The target is a MarR family protein from Pseudonocardiaceae.

Target sequence: MLNLVHESSGEMTVGGLAGGMGVAQPVASRTVAACIADGLLRRAASQADGRRTVLELTGAGEAERRRFASEQRETFELITTAWTAAERDQFARFLIRYSQDSSNWPSRRTSSDSE

Starting minibinder sequence: SAGEAFERLRDLLAGGPPRESANLWFAFALFLAKRAPDTPEVREMLRKDREAHDAFLRALDDPSASPEEQQAALDRFLEINLRTLRRLAEIRRQ

The two are predicted to dock like this:
């Protein structure tokens, strides 16, 4: 949810959020109400149309969004902290290759012609 | 060099293109799961992680998917993946 509001550039409505989350509008409304009660979202006037009500991240909402990204980085560093330089190198080279090969899987045959 | 590859991986995980980043996070879970005990819990966590990753890739490749649907699929994958990685880290310490 918070990422959808962040990506909307401040023009997200409850109806737009329901569509983006793939849920019925009453479900989205309850989720929005909970986030507002927790201080993560607030209602505001649309910048494009001041008569329309949209959703904005509060400072706390933005902080919570960023906290998840920090947890990902922290988990990565914690798991790898005791690894040797050789282990880190093998791991990094393997994962980068795996990621590249996985991204190209559906079009592998056509890609080989262009190389 | 060894240091360059690891720093590049870290950068790609933190801010690379969403497809490449998601592939790297999934590959990390796969790497750890293969080194964990072969238990039903580990198998189920990896299955769910793979399923969520595949769902995100399908959303990216679906021309009818909105940007909002693609982002929701990514967010779901990343949330599941973080839980998988944390649990595998816990198992590793045991």
């Amino acid at each position: 949810m918070l990422n959808l509001v962040h990506e909307s550039s401040g023009e997200m409505t409850v109806g737009g959020l329901a569509g983006g989350m793939g849920v019925a509008q009453p479900v989205a409304s309850r989720t929005v109400a909970a986030c507002i009660a927790d201080g993560l979202l607030r209602r505001a006037a649309s910048q494009a149309d001041g008569r329309r009500t949209v959703l904005e991240l509060t400072g706390a909402g933005e902080a919570e969004r960023r906290r998840f990204a920090s947890e990902q980085r922290e988990t990565f560093e914690l798991i790898t902290t005791a690894w040797t330089a050789a282990e880190r190198d093998q791991f990094a080279r393997f994962l980068i290759r795996y990621s590249q090969d996985s991204s190209n899987w559906p079009s592998r045959r056509t890609s080989s012609d262009s190389e | 060099s060894a240091g360059e590859a690891f720093e590049r991986l870290r950068d790609l995980l933190a801010g690379g293109p969403p497809r490449e980043s998601a592939n790297l996070w999934f590959a990390f879970a796969l790497f750890l799961a293969k080194r964990a005990p072969d238990t039903p819990e580990v198998r189920e966590m990896l299955r769910k992680d793979r399923e969520a990753h595949d769902a995100f890739l399908r959303a990216l490749d679906d021309p009818s998917a909105s940007p909002e649907e693609q982002q929701a699929a990514l967010d779901r994958f990343l949330e599941i993946n973080l839980r998988t990685l944390r649990r595998l880290a816990e198992i590793r310490r045991q």

All structures and binding outcomes here are computed predictions, not measurements.

## Candidate 1

The predicted affinity conferred by L9I/R19H/A72Q/L78A trails that of the starting design. Neither binder docks convincingly, so contacts cannot explain the difference.

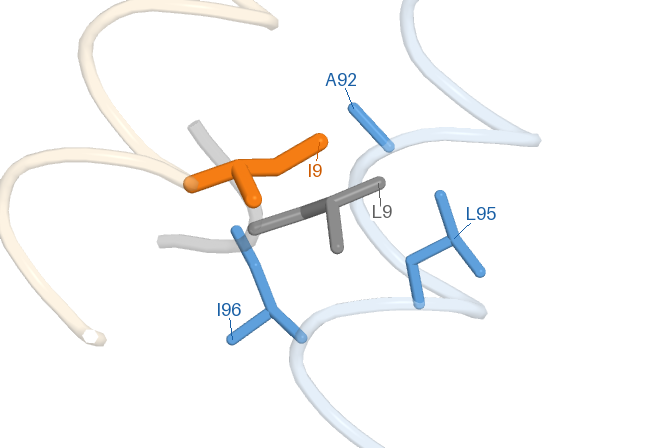
L9I near target Ala92, Leu95 and Ile96, binders superposed, with the old side chain gray, the new orange and target residues blue. In every panel, a dashed line is a polar contact in that particular model; the description keeps to bonds found in a majority of the models.

## Candidate 2

Relative to the start, L24A/F26H/E79S/L85I weakens the predicted association. Helix 2 gives up hydrophobic surface, but the binder still has no reliable placement to interpret.

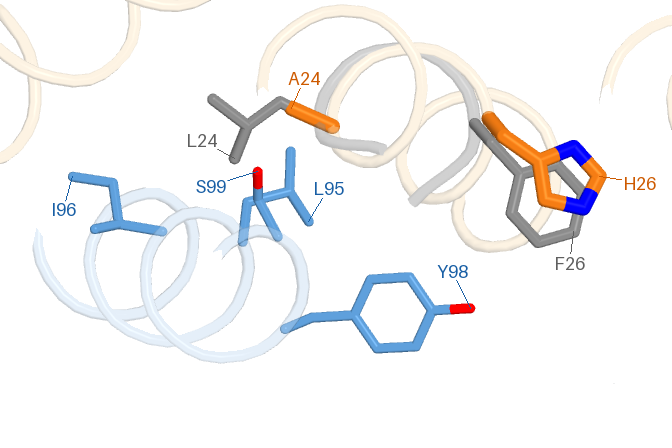
L24A/F26H near target Leu95, Tyr98 and Ser99.

## Candidate 3

Next to the start, R10K/R19K/S64N is predicted to bind better, and it is carried forward. A defined pose appears, with binder Lys10 lying against target Phe76 and forming a salt bridge to Glu77. Lysine suits this pairing, offering a hydrocarbon stem and a charged tip. The other new residues make no lasting contact, though they may contribute indirectly.

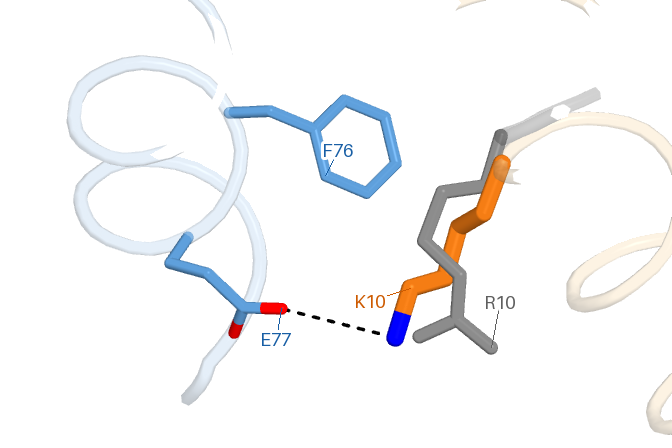
R10K beside target Phe76 and Glu77.

## Candidate 4

F6Y/K48E/H53F/Q70L is computed to enhance affinity, and all four swaps stay. Binder Tyr6 keeps the old ring's packing against target Phe76 and Arg88, loses Phe91, and adds a hydrogen bond to Thr80. The pose also shifts, pairing binder Asp11 with target Arg73. Binder Leu70 only grazes the target, and positions 48 and 53 stay clear. The new hydroxyl plausibly helps, but is not tested alone.

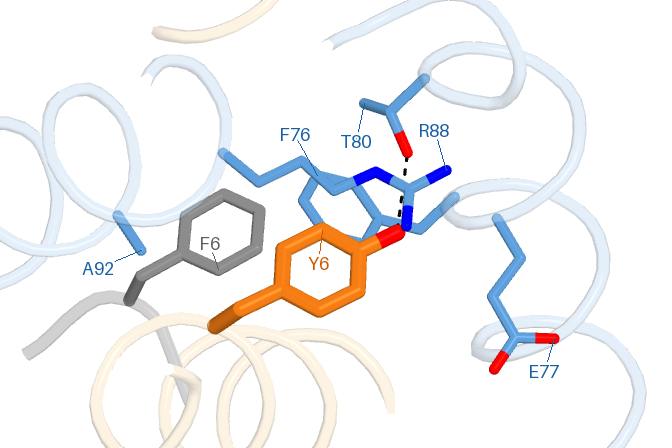
F6Y, binders superposed, among target Phe76, Thr80 and Arg88.

## Candidate 5

The modelled affinity of R8Q/D11E/L70F/L78I falls far below that of the best design so far. Binder positions 8, 11 and 78 keep their target partners, Ile96, Arg73 and Phe68. A backbone hydrogen bond from binder Gly15 to target Asn3 disappears, which hardly explains so large a drop.

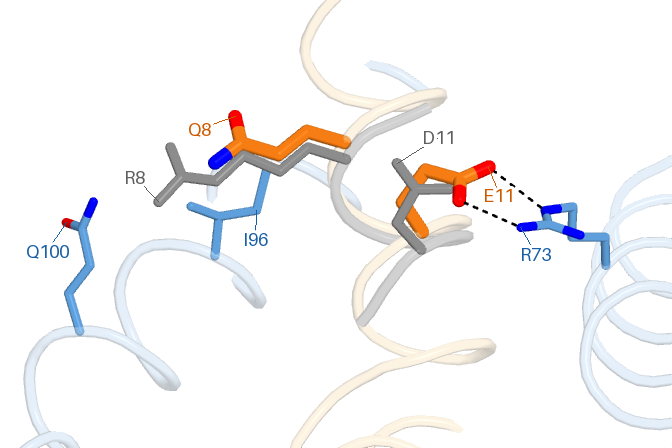
R8Q/D11E with target Arg73, Ile96 and Gln100.

## Candidate 6

P17H/F28W/P63D/R92F greatly weakens the predicted association relative to the best design so far, and no clear pose survives. Binder Phe28 sat among target Phe76, Ile79, Trp83 and Phe91, where tryptophan may be too bulky. Binder Phe92 also cannot replace the arginine's salt bridge to target Glu87.

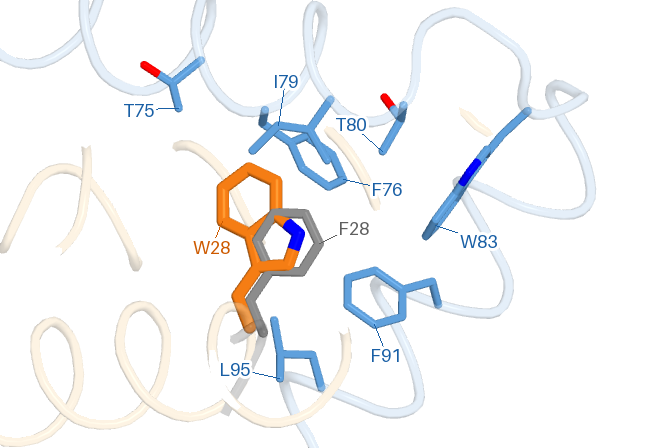
F28W among target Phe76, Ile79, Trp83 and Phe91.

## Candidate 7

Next to the best design so far, P17A is expected to bind about equally well, and it is not kept. This binder loop residue brushes target Gly20 as proline, and Leu4 too as alanine, so the ring seems dispensable.

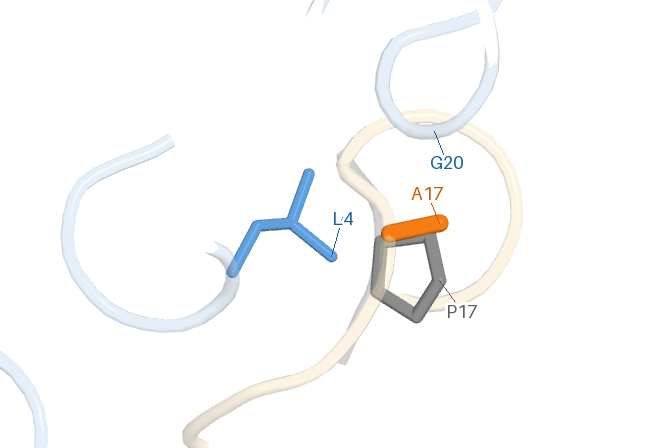
P17A near target Leu4 and Gly20.

## Candidate 8

The prediction for D11Q/L24F/L32M/L78M is a large reduction in affinity. Neutral Gln11 on the binder loses the salt bridge to target Arg73, and binder Met78 leaves target Phe68. Binder Phe24 reaches target Phe76 and Phe91, perhaps displacing helix 1, since binder Tyr6 loses its hydrogen bond.

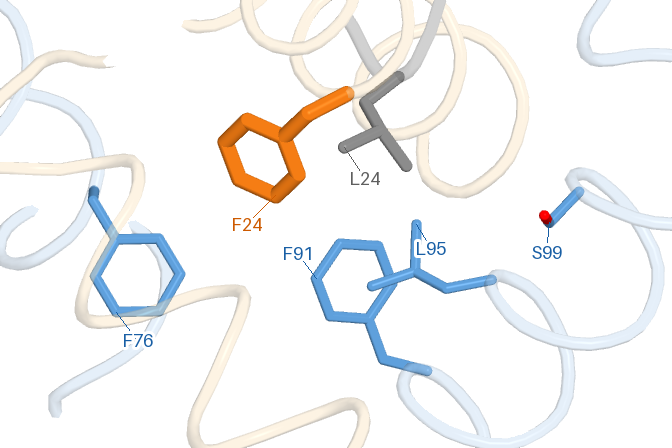
L24F among target Phe76, Phe91, Leu95 and Ser99.

## Candidate 9

The computed affinity of R8E/L13N/R92V trails that of the best design so far by a wide margin, and docking becomes uncertain. On the target, Ile96 and Phe76 had been packing partners of binder Arg8 and Leu13, while target Glu87 paired with binder Arg92. Charge reversal, a polar group against an aromatic ring and the missing salt bridge could each matter.

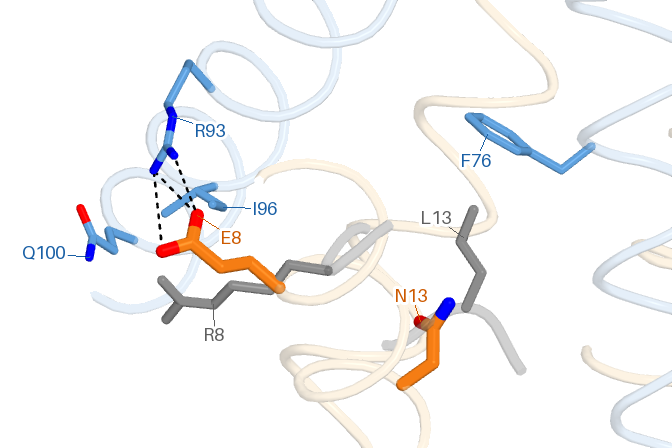
R8E/L13N near target Phe76, Arg93 and Ile96.

## Candidate 10

Relative to the best design so far, N23W sharply weakens the modelled association. The tryptophan keeps asparagine's contact with target Tyr98 and adds Ser99 and Ser102. However, binder Glu20, Phe31 and Arg92 lose their interactions with target Ser99, Phe94 and Glu87, respectively. Making room for the large ring apparently costs more elsewhere than it gains locally.

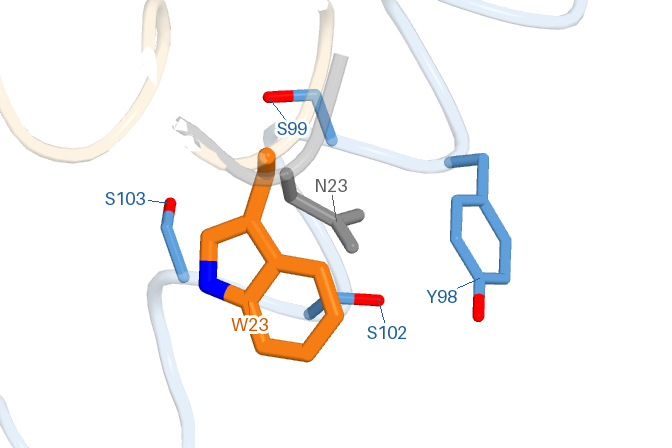
N23W, binders superposed, beside target Tyr98, Ser99 and Ser102.

## Candidate 11

Y6L/E20K/L60E is predicted to bind far worse than the best design so far, with no dependable pose. The swaps remove the side chains that hydrogen bonded to target Thr80 and Ser99, and put a charge where leucine met target Val23. Their effects cannot be separated.

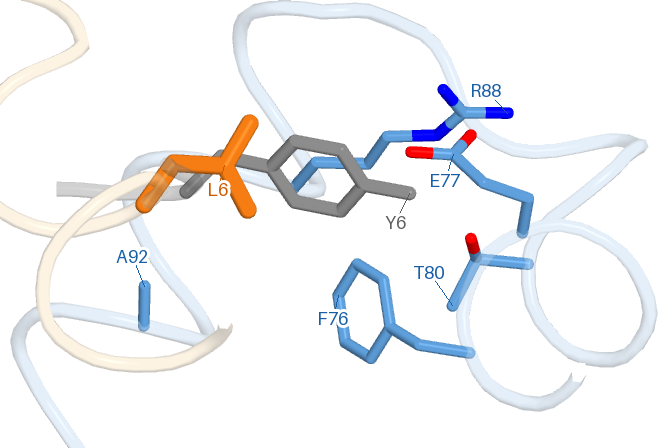
Y6L near target Phe76, Thr80 and Arg88.

## Candidate 12

R8V is computed to reduce affinity strongly, and this swap alone unsettles the pose. Binder Arg8 lay against target Ile96. Valine, though hydrophobic, is short and branches near the backbone, so it may lack the reach or suit the helix poorly.

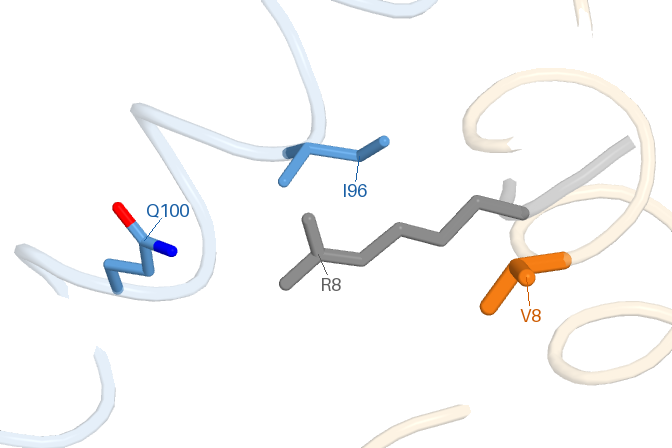
R8V, laid onto the earlier pose, near target Ile96 and Gln100.

## Candidate 13

The affinity expected from S1K/A14P/A89F is far below that of the best design so far, and the binder no longer docks consistently. Binder Ala14 rested against target Ala69 and Arg73, whereas the other two positions were marginal contacts. Proline, lacking a backbone NH, may distort the end of helix 1.

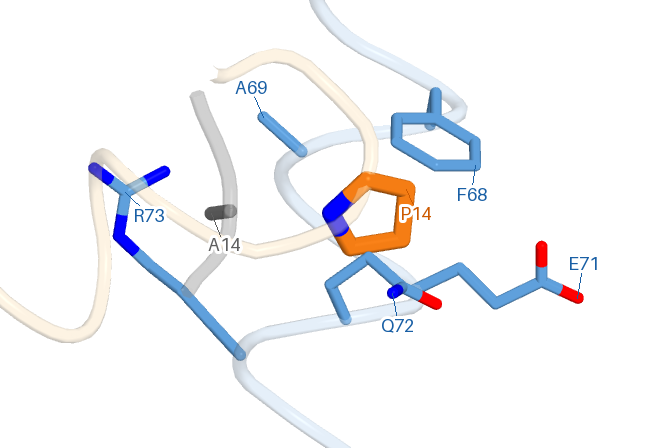
A14P, laid onto the earlier pose, near target Ala69, Gln72 and Arg73.

## Candidate 14

Against the best design so far, Y6K/L12V/F31N/P67R greatly weakens the predicted association, leaving the pose unresolved. The binder loses aromatic rings that met target Phe76, Phe91 and Phe94. Binder Pro67 sat against target Arg30, Thr31 and Ala34, where a long, positive arginine could be crowded or repelled.

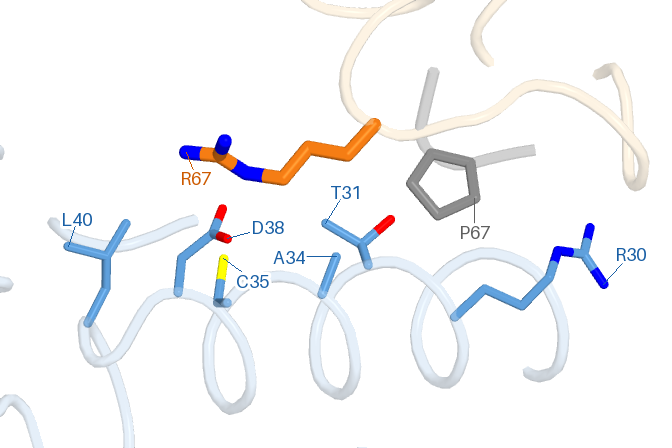
P67R near target Arg30, Thr31 and Ala34.

## Candidate 15

Next to the best design so far, L82Q is predicted to bind better, and it is adopted. Binder Gln82 preserves leucine's packing against target Thr75 and adds a hydrogen bond to target Gln72. With only one swap, the gain belongs to this position, probably because an amide suits these polar neighbours.

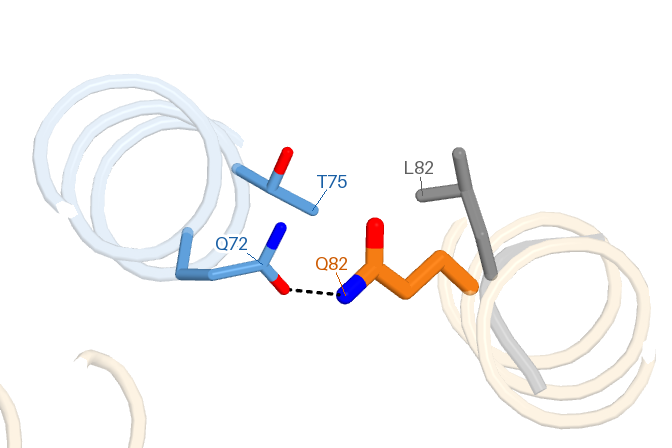
L82Q beside target Gln72 and Thr75.

## Candidate 16

A5E/Y6R/L24I/W25A is modelled as strongly affinity-reducing, with no settled pose. Binder Trp25 covered target Gln72, Thr75 and Phe76, a surface alanine cannot span. Binder Arg6 would also bring a positive charge near target Arg88, and binder Glu5 replaces a small contact with target Ala92.

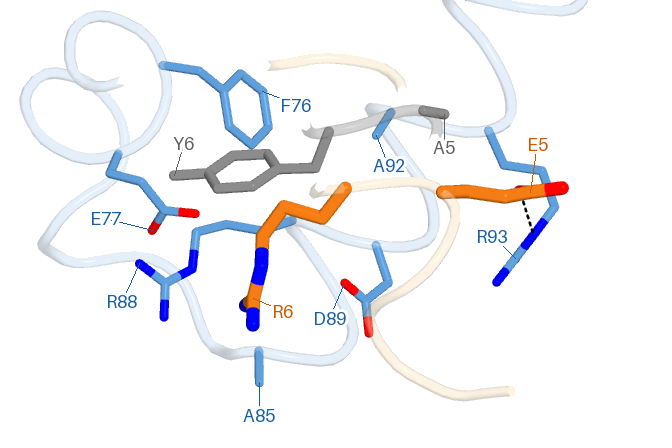
A5E/Y6R near target Phe76, Arg88 and Ala92.

## Candidate 17

The predicted affinity conferred by P17S/E20R/R35K/L74Q exceeds that of the best design so far, so these swaps are carried forward. The new side chains touch the target lightly at most. Backbone hydrogen bonding changes, though: target Asn3 switches from binder Gly15 to Ala14, and binder Gly16 engages target Glu7. P17A produced the same switch without a gain, so the Glu7 bond or the other swaps may be what helps.

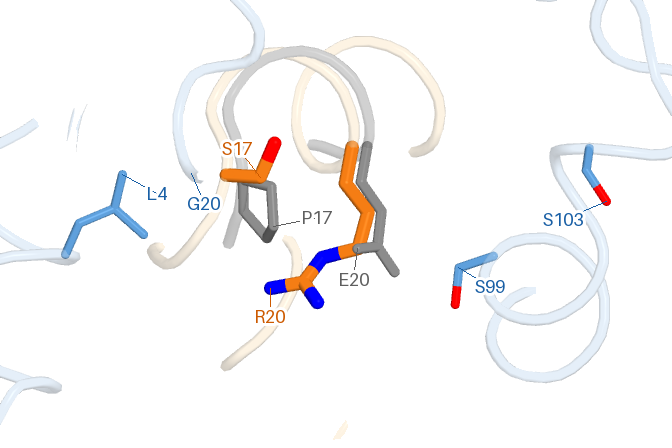
P17S/E20R near target Leu4, Gly20, Ser99 and Ser103.

## Candidate 18

Relative to the best design so far, Y6F/A14K/F31Y/L60Y greatly weakens the computed association. Binder Phe6 packs broadly but cannot hydrogen bond to target Thr80, and binder Lys14 loses alanine's fit against target Ala69 and Arg73. The salt bridge from binder Asp11 and the backbone bond to target Glu7 also go. These losses seem to outweigh a new hydrogen bond from binder Tyr60 to the backbone of target Met21.

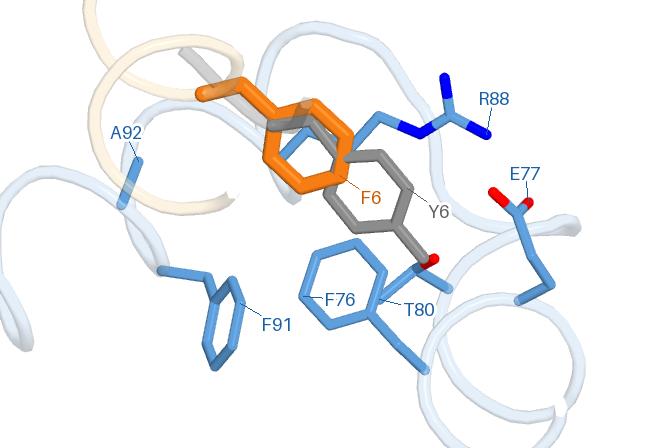
Y6F among target Phe76, Thr80, Arg88 and Phe91.

## Candidate 19

Y6K/L12M/K19Q/L60E is expected to bind far worse than the best design so far. The pose survives, but binder Lys6 trades the hydrogen bond with target Thr80 for a salt bridge to Glu77, close to the like charge of target Arg88. Binder Glu60 puts a charged side chain against hydrophobic target Val23. Either mismatch could contribute.

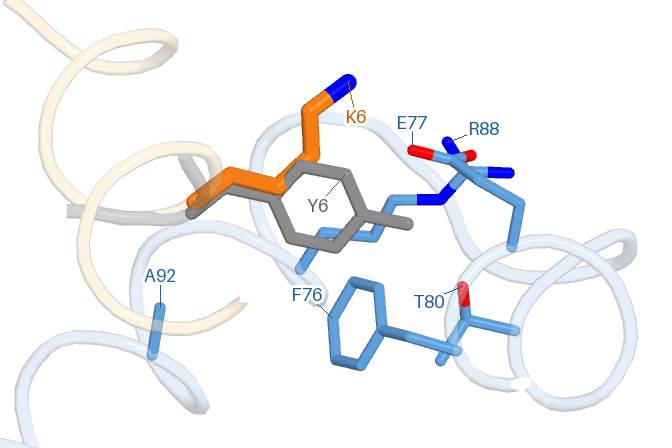
Y6K among target Phe76, Glu77, Thr80 and Arg88.

## What the target favors

Candidate 17 is the best overall, predicted to bind far better than the start. It combines the swaps of candidates 3, 4, 15 and 17.

Final sequence: SAGEAYERLKDLLAGGSPKRSANLWFAFALFLAKKAPDTPEVREMLREDREAFDAFLRALDDPNASPEELQAAQDRFLEINQRTLRRLAEIRRQ

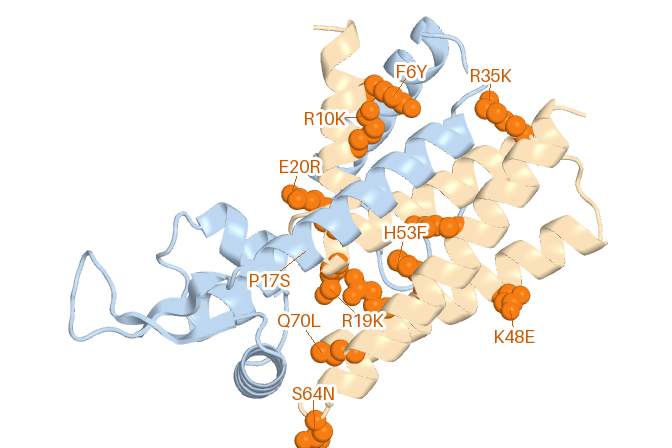
The final complex, with the target pale blue, the binder pale orange and side chains that differ from the start as orange spheres.

The predictions favor a hydrophobic centre, with binder Leu9, Leu13, Leu24, Trp25, Phe28 and Phe31 covering the target surface around Phe76, Ile79, Phe91 and Leu95. Around it they favor matched polar groups on the binder: Tyr6 for target Thr80, Lys10 for target Glu77, Asp11 for target Arg73, Gln82 for target Gln72 and Arg92 for target Glu87. They also favor keeping the binder's long Arg8 and small Ala14.

Single swaps support glutamine at binder position 82 and argue against valine at 8 and tryptophan at 23. Less directly, the grouped swaps suggest avoiding any replacement of binder Tyr6, larger rings at 24 or 28, loss of the aromatics at 25 or 31, and charges at 60 or 67. Extra contacts tend not to improve predicted binding when they cost established hydrogen bonds and salt bridges.